A tryptophan on a helix is the most distinctive residue of this site on the DUF3558 domain-containing protein from Plantactinospora sp. KBS50. Near it lie the target's N-terminal methionine, an arginine on the same helix, and a loop carrying an aspartate. The binder is a helical minibinder of 64 residues.

Target sequence: MPVTVSRSGGFAGGAETIAVRADGSWTRKGSGSPRSGSLTAEQRNRLWSLLGDPRLAGEAGTHQRQGCADTYEWTVAAGSTKVDYTECLAPANRPPVAAAVAELVDTATR

Starting design: SEEVLALLTPEERELYEMLMARNGNGYAVLAAYAAKYPDVSDEEFESFVERIEAVMEKIAKAQQ

Structure prediction before any mutation:
């Protein structure tokens, strides 16, 4: 039951991949040295609530718009569900559960 | 299925039913466990994760 959150694009164009195990342990790999750690109990419980939300499956697929430049692209992959979205979307148009997962995981693994 | 249930201990059958009630979503099971036992230790939580993952693996093997 791992979850993967990936970020690519932005001004620098680099890619980062964050893998979180069900016990809350994580790794983050990208342009710098790889890092690892563990989520707090509060962070992991929030993450599981988001990943267990039945709305997530309905967000599967690609959420994009034309004309985006120098913005981050996010991928959230959990089980058979994969959600891709661009930060170029207005916040109200982003997939809400997947974006909350990406924000939580990105913030918790900095 | 009856083939999967034959591979499971009584405890694992209880976990299997929790999974099936949540469409096989292991994270929903973990969220429910954390909500039911808010004082669970990290060690006990990790043990539950291992037991759920073992049941999920047995289900996956039976479907091959």
């Amino acid at each position: 039951m791992p979850v993967t959150v990936s970020r690519s694009g932005g001004f620098a164009g680099g890619a980062e991949t964050i893998a979180v195990r069900a016990d809350g342990s994580w790794t983050r790999k990208g342009s710098g040295s790889p890092r690892s750690g563990s989520l707090t109990a509060e962070q992991r419980n929030r993450l599981w609530s988001l990943l267990g939300d039945p709305r997530l499956a309905g967000e599967a697929g690609t959420h994009q718009r034309q004309g985006c430049a120098d913005t981050y692209e996010w991928t959230v992959a959990a089980g058979s569900t994969k959600v891709d979205y661009t930060e170029c979307l207005a916040p109200a148009n982003r997939p809400p559960v997947a974006a909350a997962v990406a924000e939580l995981v990105d913030t918790a693994t900095r | 299925s009856e083939e999967v249930l034959a591979l499971l201990t009584p405890e694992e059958r209880e976990l299997y039913e929790m999974l099936m009630a949540r469409n096989g979503n292991g994270y929903a099971v973990l969220a429910a466990y954390a909500a039911k036992y808010p004082d669970v230790s990290d060690e006990e939580f990790e043990s539950f994760v291992e037991r759920i993952e073992a049941v999920m693996e047995k289900i996956a093997k039976a479907q091959q």

All structures here are computational predictions, and every outcome is computed from the modelled interface rather than measured.

At the start, the binder's third helix lays Y27, L30 and A31 against target W48, while its fourth helix runs past target R44, D23, A22 and M1. Each trial mutates the working design, meaning the best binder so far, and is compared with it. Mutated positions always belong to the binder.

## Trial 1: positions 30 and 45

The mutations are L to Y at position 30 and F to D at position 45. L30 rests against target M1 and W48, and F45 against target R44 and W48. The predicted effect on target engagement is a large reduction. The model cannot place the variant reliably, so its contacts are unknown. Disturbing the nonpolar cover of W48 is a plausible cause, though this trial cannot divide the blame.

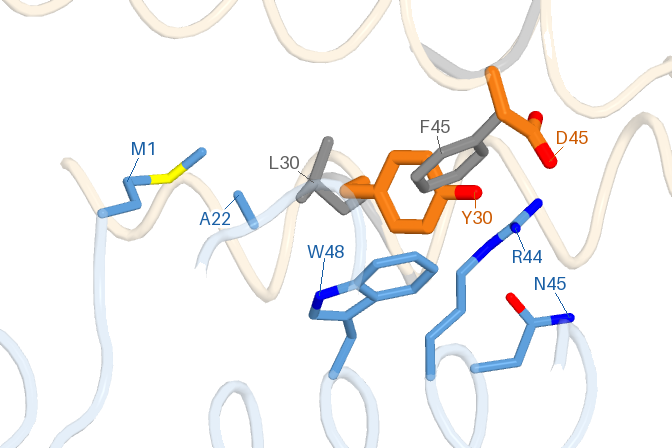
L to Y at position 30 and F to D at position 45, overlaid on the earlier design's pose, with old side chains gray, new ones orange, and target M1, A22, R44, N45 and W48 blue. The close-ups each come from a single predicted structure, whose polar contacts are dashed; some don't hold up in repeat predictions, and the text doesn't count them.

## Trial 2: positions 27 and 28

Y to N at position 27 comes with A to V at position 28. Y27 lies against target M1, W48 and L51 and hydrogen bonds to the M1 backbone, while A28 sits on target G52. The computed consequence is that binding worsens sharply, and no dependable bound arrangement emerges. Asparagine probably cannot replace the broad ring, but the branched valine may also contribute.

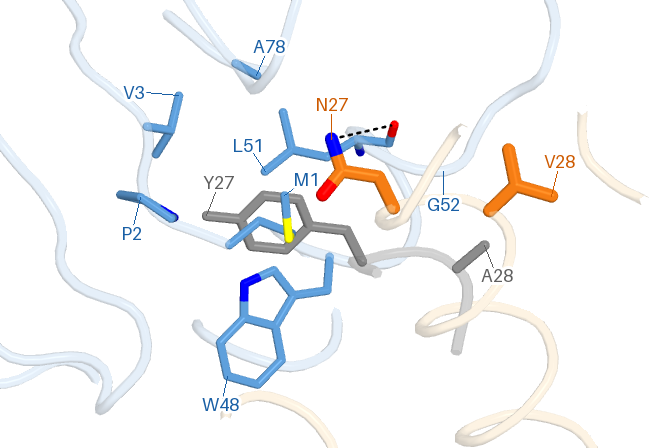
Y to N at position 27 and A to V at position 28, near target M1, W48, L51 and G52.

## Trial 3: position 34

A to M at position 34 lengthens a third-helix residue that only grazes target N45. Should it be adopted, the target is expected to be held more weakly. The methionine reaches both N45 and W48 of the target, so added contact does not ensure a gain. A long, flexible chain may be costly to fit here.

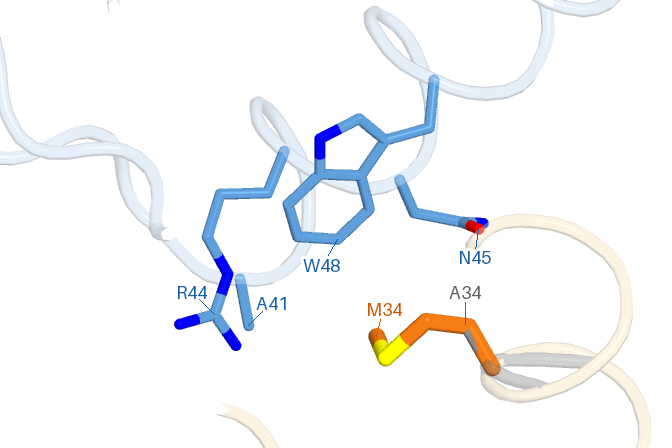
A to M at position 34, with target A41, R44, N45 and W48.

## Trial 4: positions 26 and 31

This trial combines G to I at position 26 with A to S at position 31, both in the third helix. G26 brushes target M1, and A31 lies on target W48. With these mutations, the modelled binder grips the target worse. I26 now presses on M1, and S31 meets target W48 and S49. A hydroxyl may suit the tryptophan less than a methyl does, or isoleucine may be too bulky; neither is tested alone.

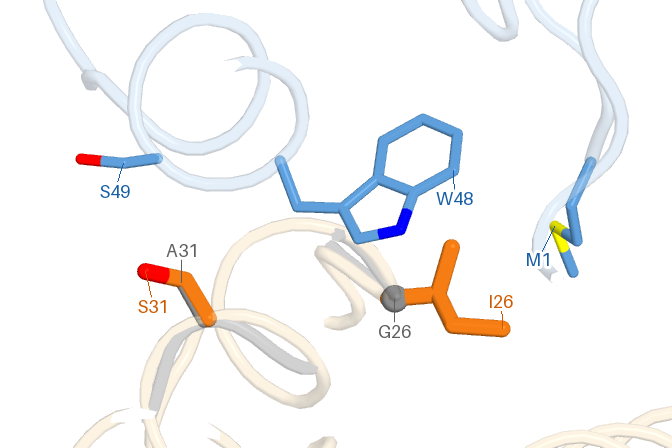
G to I at position 26 and A to S at position 31, with target M1, W48 and S49.

## Trial 5: position 56

M to S at position 56 changes a fourth-helix residue that leans on target M1. For this variant, predicted binding deteriorates. Serine keeps no consistent contact with the target, probably because it is too short and polar to cover the methionine.

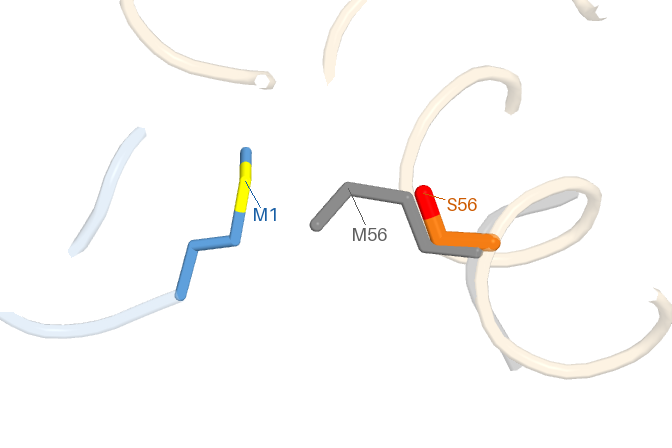
M to S at position 56, with target M1.

## Trial 6: position 28

A to E at position 28 puts a charge where alanine meets target G52. The binder ends up binding worse in the prediction. E28 still rests on G52, and hydrogen bonds appear from binder Y27 to the target G79 backbone and from the binder P38 backbone to target N45. However, binder A31 comes off target W48, suggesting that the longer side chain shifts the helix.

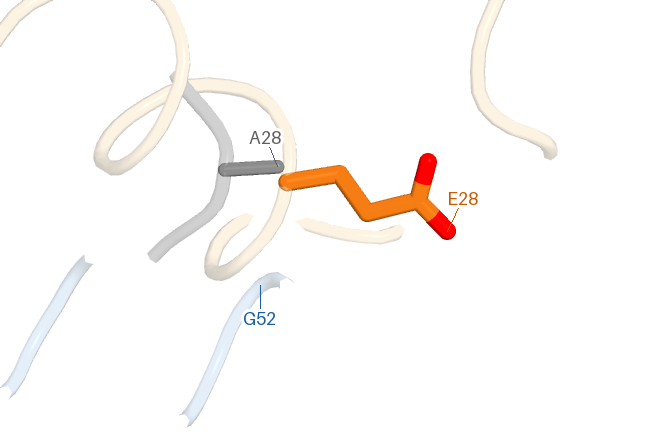
A to E at position 28, with target G52.

## Trial 7: position 28

A to D at position 28 tries a shorter acid in place of the alanine on target G52. Computed target engagement is reduced relative to the working design. D28 hardly reaches G52, although binder Y27 again gains a hydrogen bond to the target G79 backbone. Glycine presents little except backbone, which probably suits a small methyl group better than either carboxylate.

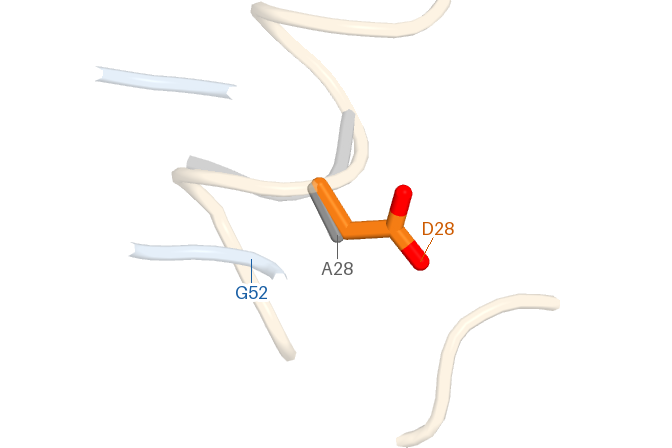
A to D at position 28, with target G52.

## Trial 8: positions 20 and 46

M to Q at position 20 accompanies E to N at position 46. M20, in the second helix, has no lasting target contact, whereas E46, in the fourth, lies against the similarly charged target D23. The predicted consequence is that binding improves, and both mutations enter the working design. Q20 stays clear of the target, and N46 only skims D23. Relief of charge repulsion is the likeliest reason, though neither mutation is isolated.

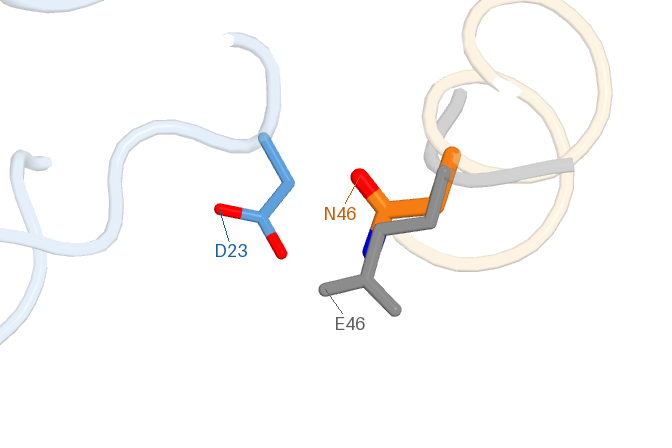
E to N at position 46, with target D23.

## Trial 9: position 26

G to H at position 26 adds a ring where glycine lightly touches target M1. If it is adopted, the modelled hold on the target is weaker. The histidine finds no stable partner, and neighbouring binder Y27 loses its packing on target M1 and its hydrogen bonds to the backbone of target M1 and P2. The cost therefore seems indirect, arising from a disturbed Y27.

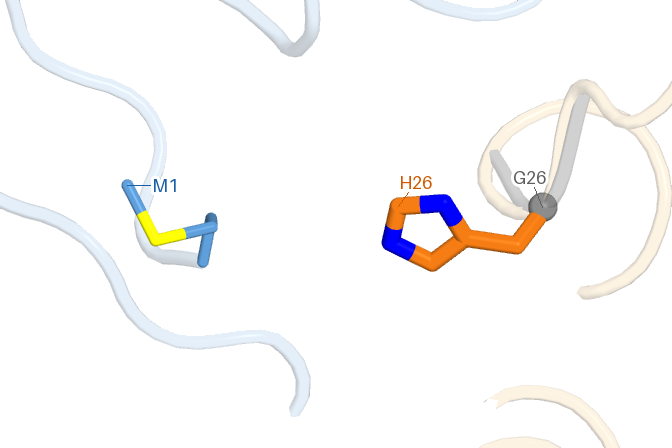
G to H at position 26, with target M1.

## Trial 10: position 45

F to I at position 45 replaces the ring lying on target R44 and W48. With isoleucine, the predicted grip is about the same, and F45 stays. I45 keeps both contacts, so a branched nonpolar group apparently can substitute. Other changes may cancel out: binder Y27 trades target P2 and A78 for A22, binder A34 moves from target N45 to W48, and binder N25 gains a hydrogen bond to the target L51 backbone.

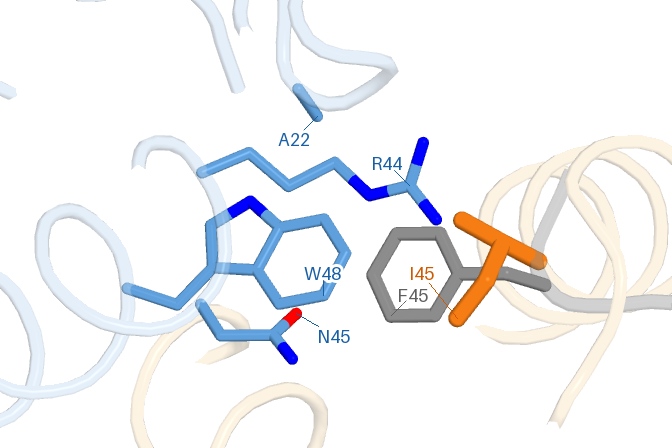
F to I at position 45, with target A22, R44, N45 and W48.

## Trial 11: position 30

L to Y at position 30 now comes alone, replacing the leucine against target M1 and W48. For this variant, computed binding deteriorates greatly. Y30 keeps W48 but loses M1, binder Y27 loses its hydrogen bond to the M1 backbone, and binder N46 settles against target D23. Tyrosine probably fits poorly in the space leucine fills. This mutation could account for the first trial's result, leaving the effect of aspartate at position 45 unresolved.

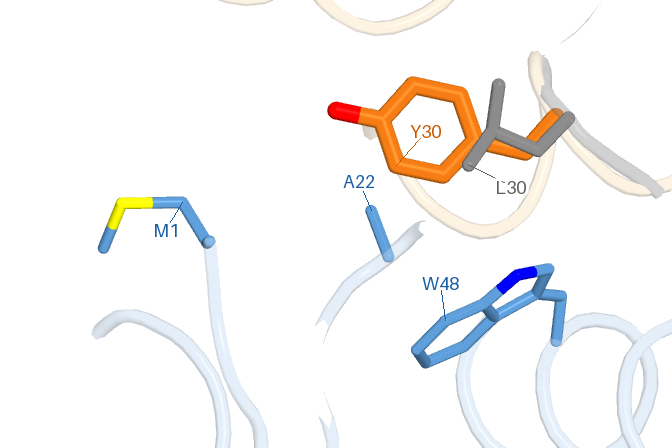
L to Y at position 30, with target M1, A22 and W48.

## Trial 12: position 45

F to Y at position 45 adds a hydroxyl to the ring that contacts target R44 and W48. The binder ends up with better predicted binding, and the mutation joins the working design. Y45 still lies on R44 and now hydrogen bonds to target W48 and the target A22 backbone. These polar links, unavailable to phenylalanine or isoleucine side chains, seem to outweigh the loss of binder Y27's hydrogen bond to the target M1 backbone.

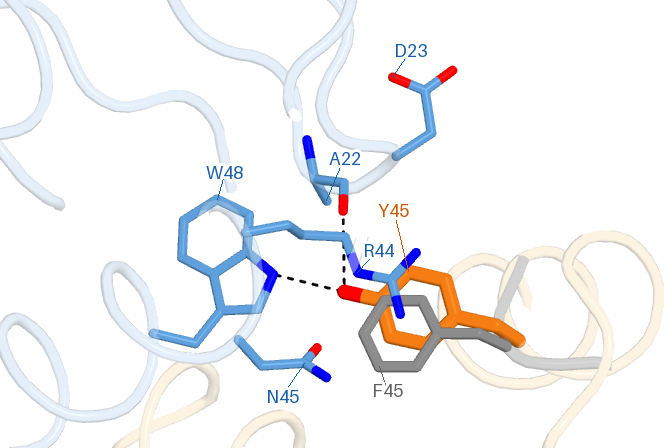
F to Y at position 45, with target A22, D23, R44, N45 and W48.

## Trial 13: position 35

A to K at position 35 alters a third-helix residue with no persistent target contact. Modelled engagement is comparable to that of the working design, which keeps its alanine. The lysine also finds no regular partner, which probably explains why its charge matters little.

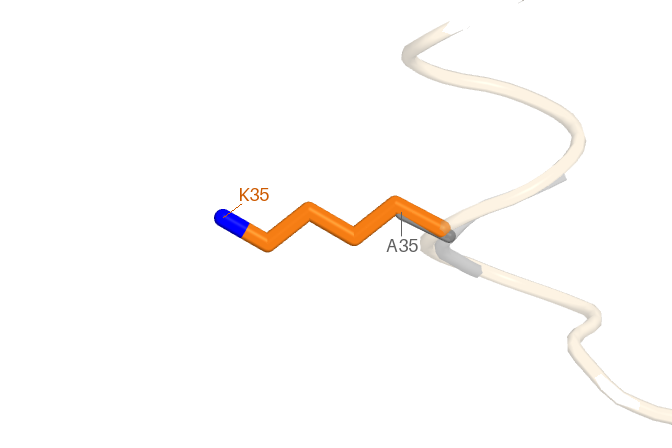
A to K at position 35, with no target residue near enough to draw.

## Trial 14: position 27

Y to M at position 27 replaces a ring that touches target M1, W48, L51 and A78, along with a hydrogen bond to the target P2 backbone. The expected consequence is much worse binding. The variant has no trustworthy placement on the target. Methionine is nonpolar but lacks the flat face and hydroxyl that this spot appears to need.

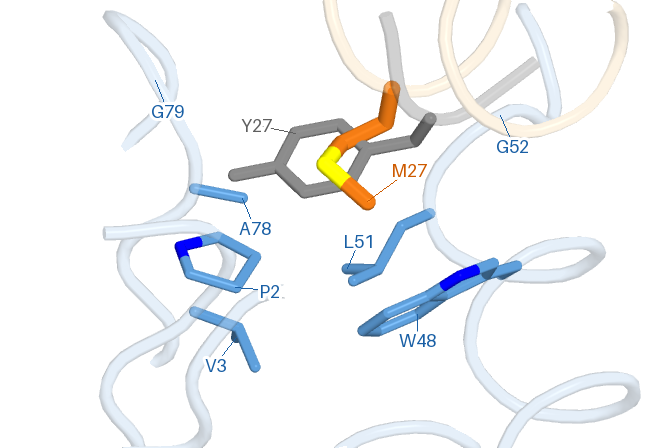
Y to M at position 27, near target P2, W48, L51, A78 and G79.

## Trial 15: positions 27 and 30

Y to I at position 27 is paired with L to F at position 30. Both original residues contact target M1 and W48, and Y27 also reaches target P2, L51 and A78. Should the pair be adopted, the target is predicted to be held far more weakly. The complex is too uncertain to assign contacts. A ring at position 30 apparently does not make up for losing one at 27, and may itself crowd the interface.

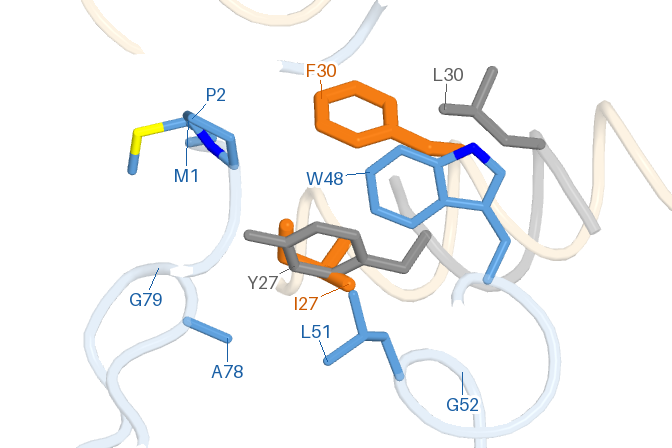
Y to I at position 27 and L to F at position 30, near target M1, P2, W48, L51 and A78.

## Trial 16: position 27

Y to L at position 27 again replaces the tyrosine nestled among target M1, P2, W48, L51 and A78. With leucine, the computed grip is far worse, and the model settles on no convincing complex. Taken with the methionine result, this suggests that hydrophobicity alone is insufficient, although the roles of ring and hydroxyl are not separated.

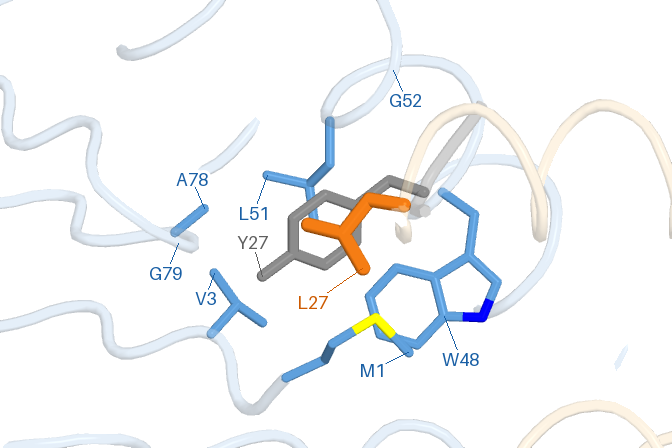
Y to L at position 27, near target M1, W48, L51, A78 and G79.

## Trial 17: position 52

I to L at position 52 reshapes a fourth-helix residue that just reaches target M1. For this variant, predicted binding improves, and the mutation is carried forward. L52 sits against M1, and binder Y45 gains contact with target D23. Leucine branches farther from the backbone than isoleucine, which may put the same nonpolar bulk closer to the methionine.

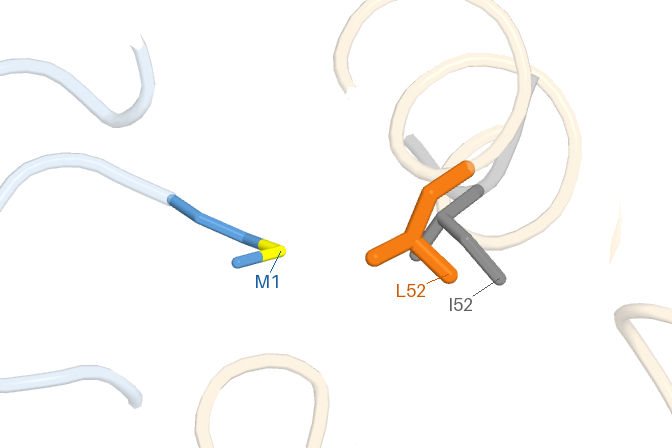
I to L at position 52, with target M1.

## Trial 18: positions 26 and 34

G to P at position 26 comes with A to V at position 34. G26 grazes target M1, and A34 now rests on target N45. The binder ends up binding about as well as before in the model, and neither mutation is kept. P26 contacts M1, V34 stays on N45, and binder N25 and Y27 gain hydrogen bonds to the backbone of target L51 and M1, respectively. Losses may offset these gains: binder Y27's hydrogen bond to target G79, binder D42's salt bridge with target R44, and binder Y45's contact with target D23.

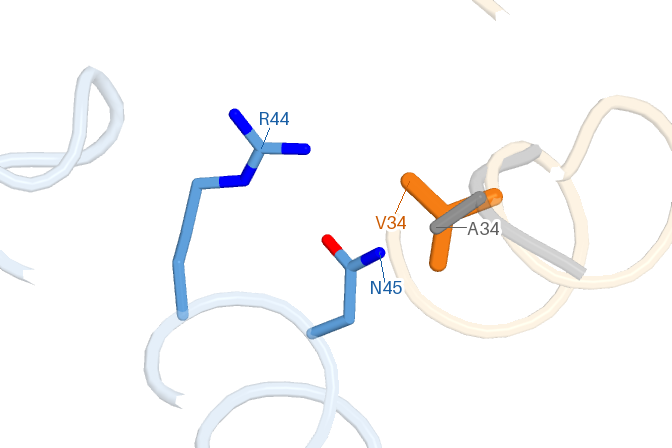
A to V at position 34, with target R44 and N45.

## The resulting design

The best design overall comes from trial 17. It carries M to Q at position 20, F to Y at position 45, E to N at position 46 and I to L at position 52. Its predicted binding is far better than the starting design's, and its interface is modelled with confidence.

Final sequence: SEEVLALLTPEERELYEMLQARNGNGYAVLAAYAAKYPDVSDEEYNSFVERLEAVMEKIAKAQQ

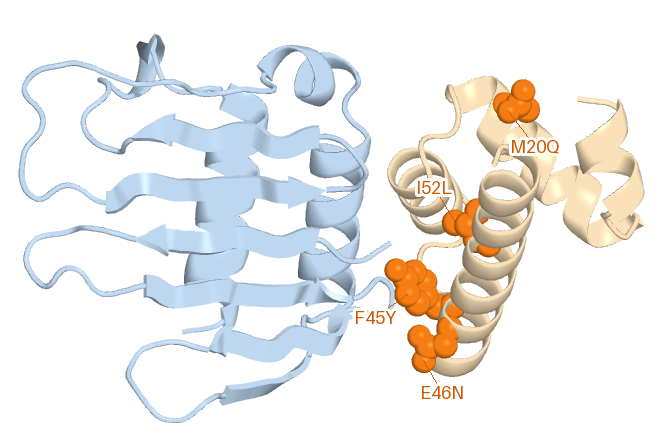
The whole final complex, with the target pale blue, the binder pale orange, and side chains that differ from the start as orange spheres.

## What the target wants

The predictions favor a close nonpolar fit around target W48 and M1, supported by tyrosines that hydrogen bond to the target's loop backbone. Binder Y27 appears central, touching target M1, W48, L51 and A78 and bonding to the backbone of P2 and G79. Binder position 45 accepts phenylalanine or isoleucine but does best with tyrosine, which links target A22 and W48.

Leucine is favored at binder positions 30 and 52 and methionine at 56, all against target M1. Alanine suits positions 28, 31 and 34 along the target's helix. A neutral residue at 46 seems preferable beside target D23, though that evidence comes from paired mutations. The final model also has binder D42 in a salt bridge with target R44, binder V49 on target A22, and binder E53 bonded to the target M1 backbone, none of them tested by mutation.

The predictions argue most strongly against replacing binder Y27 with a nonaromatic residue or putting tyrosine at position 30. They also disfavor acids at 28, histidine at 26, methionine at 34 and serine at 56.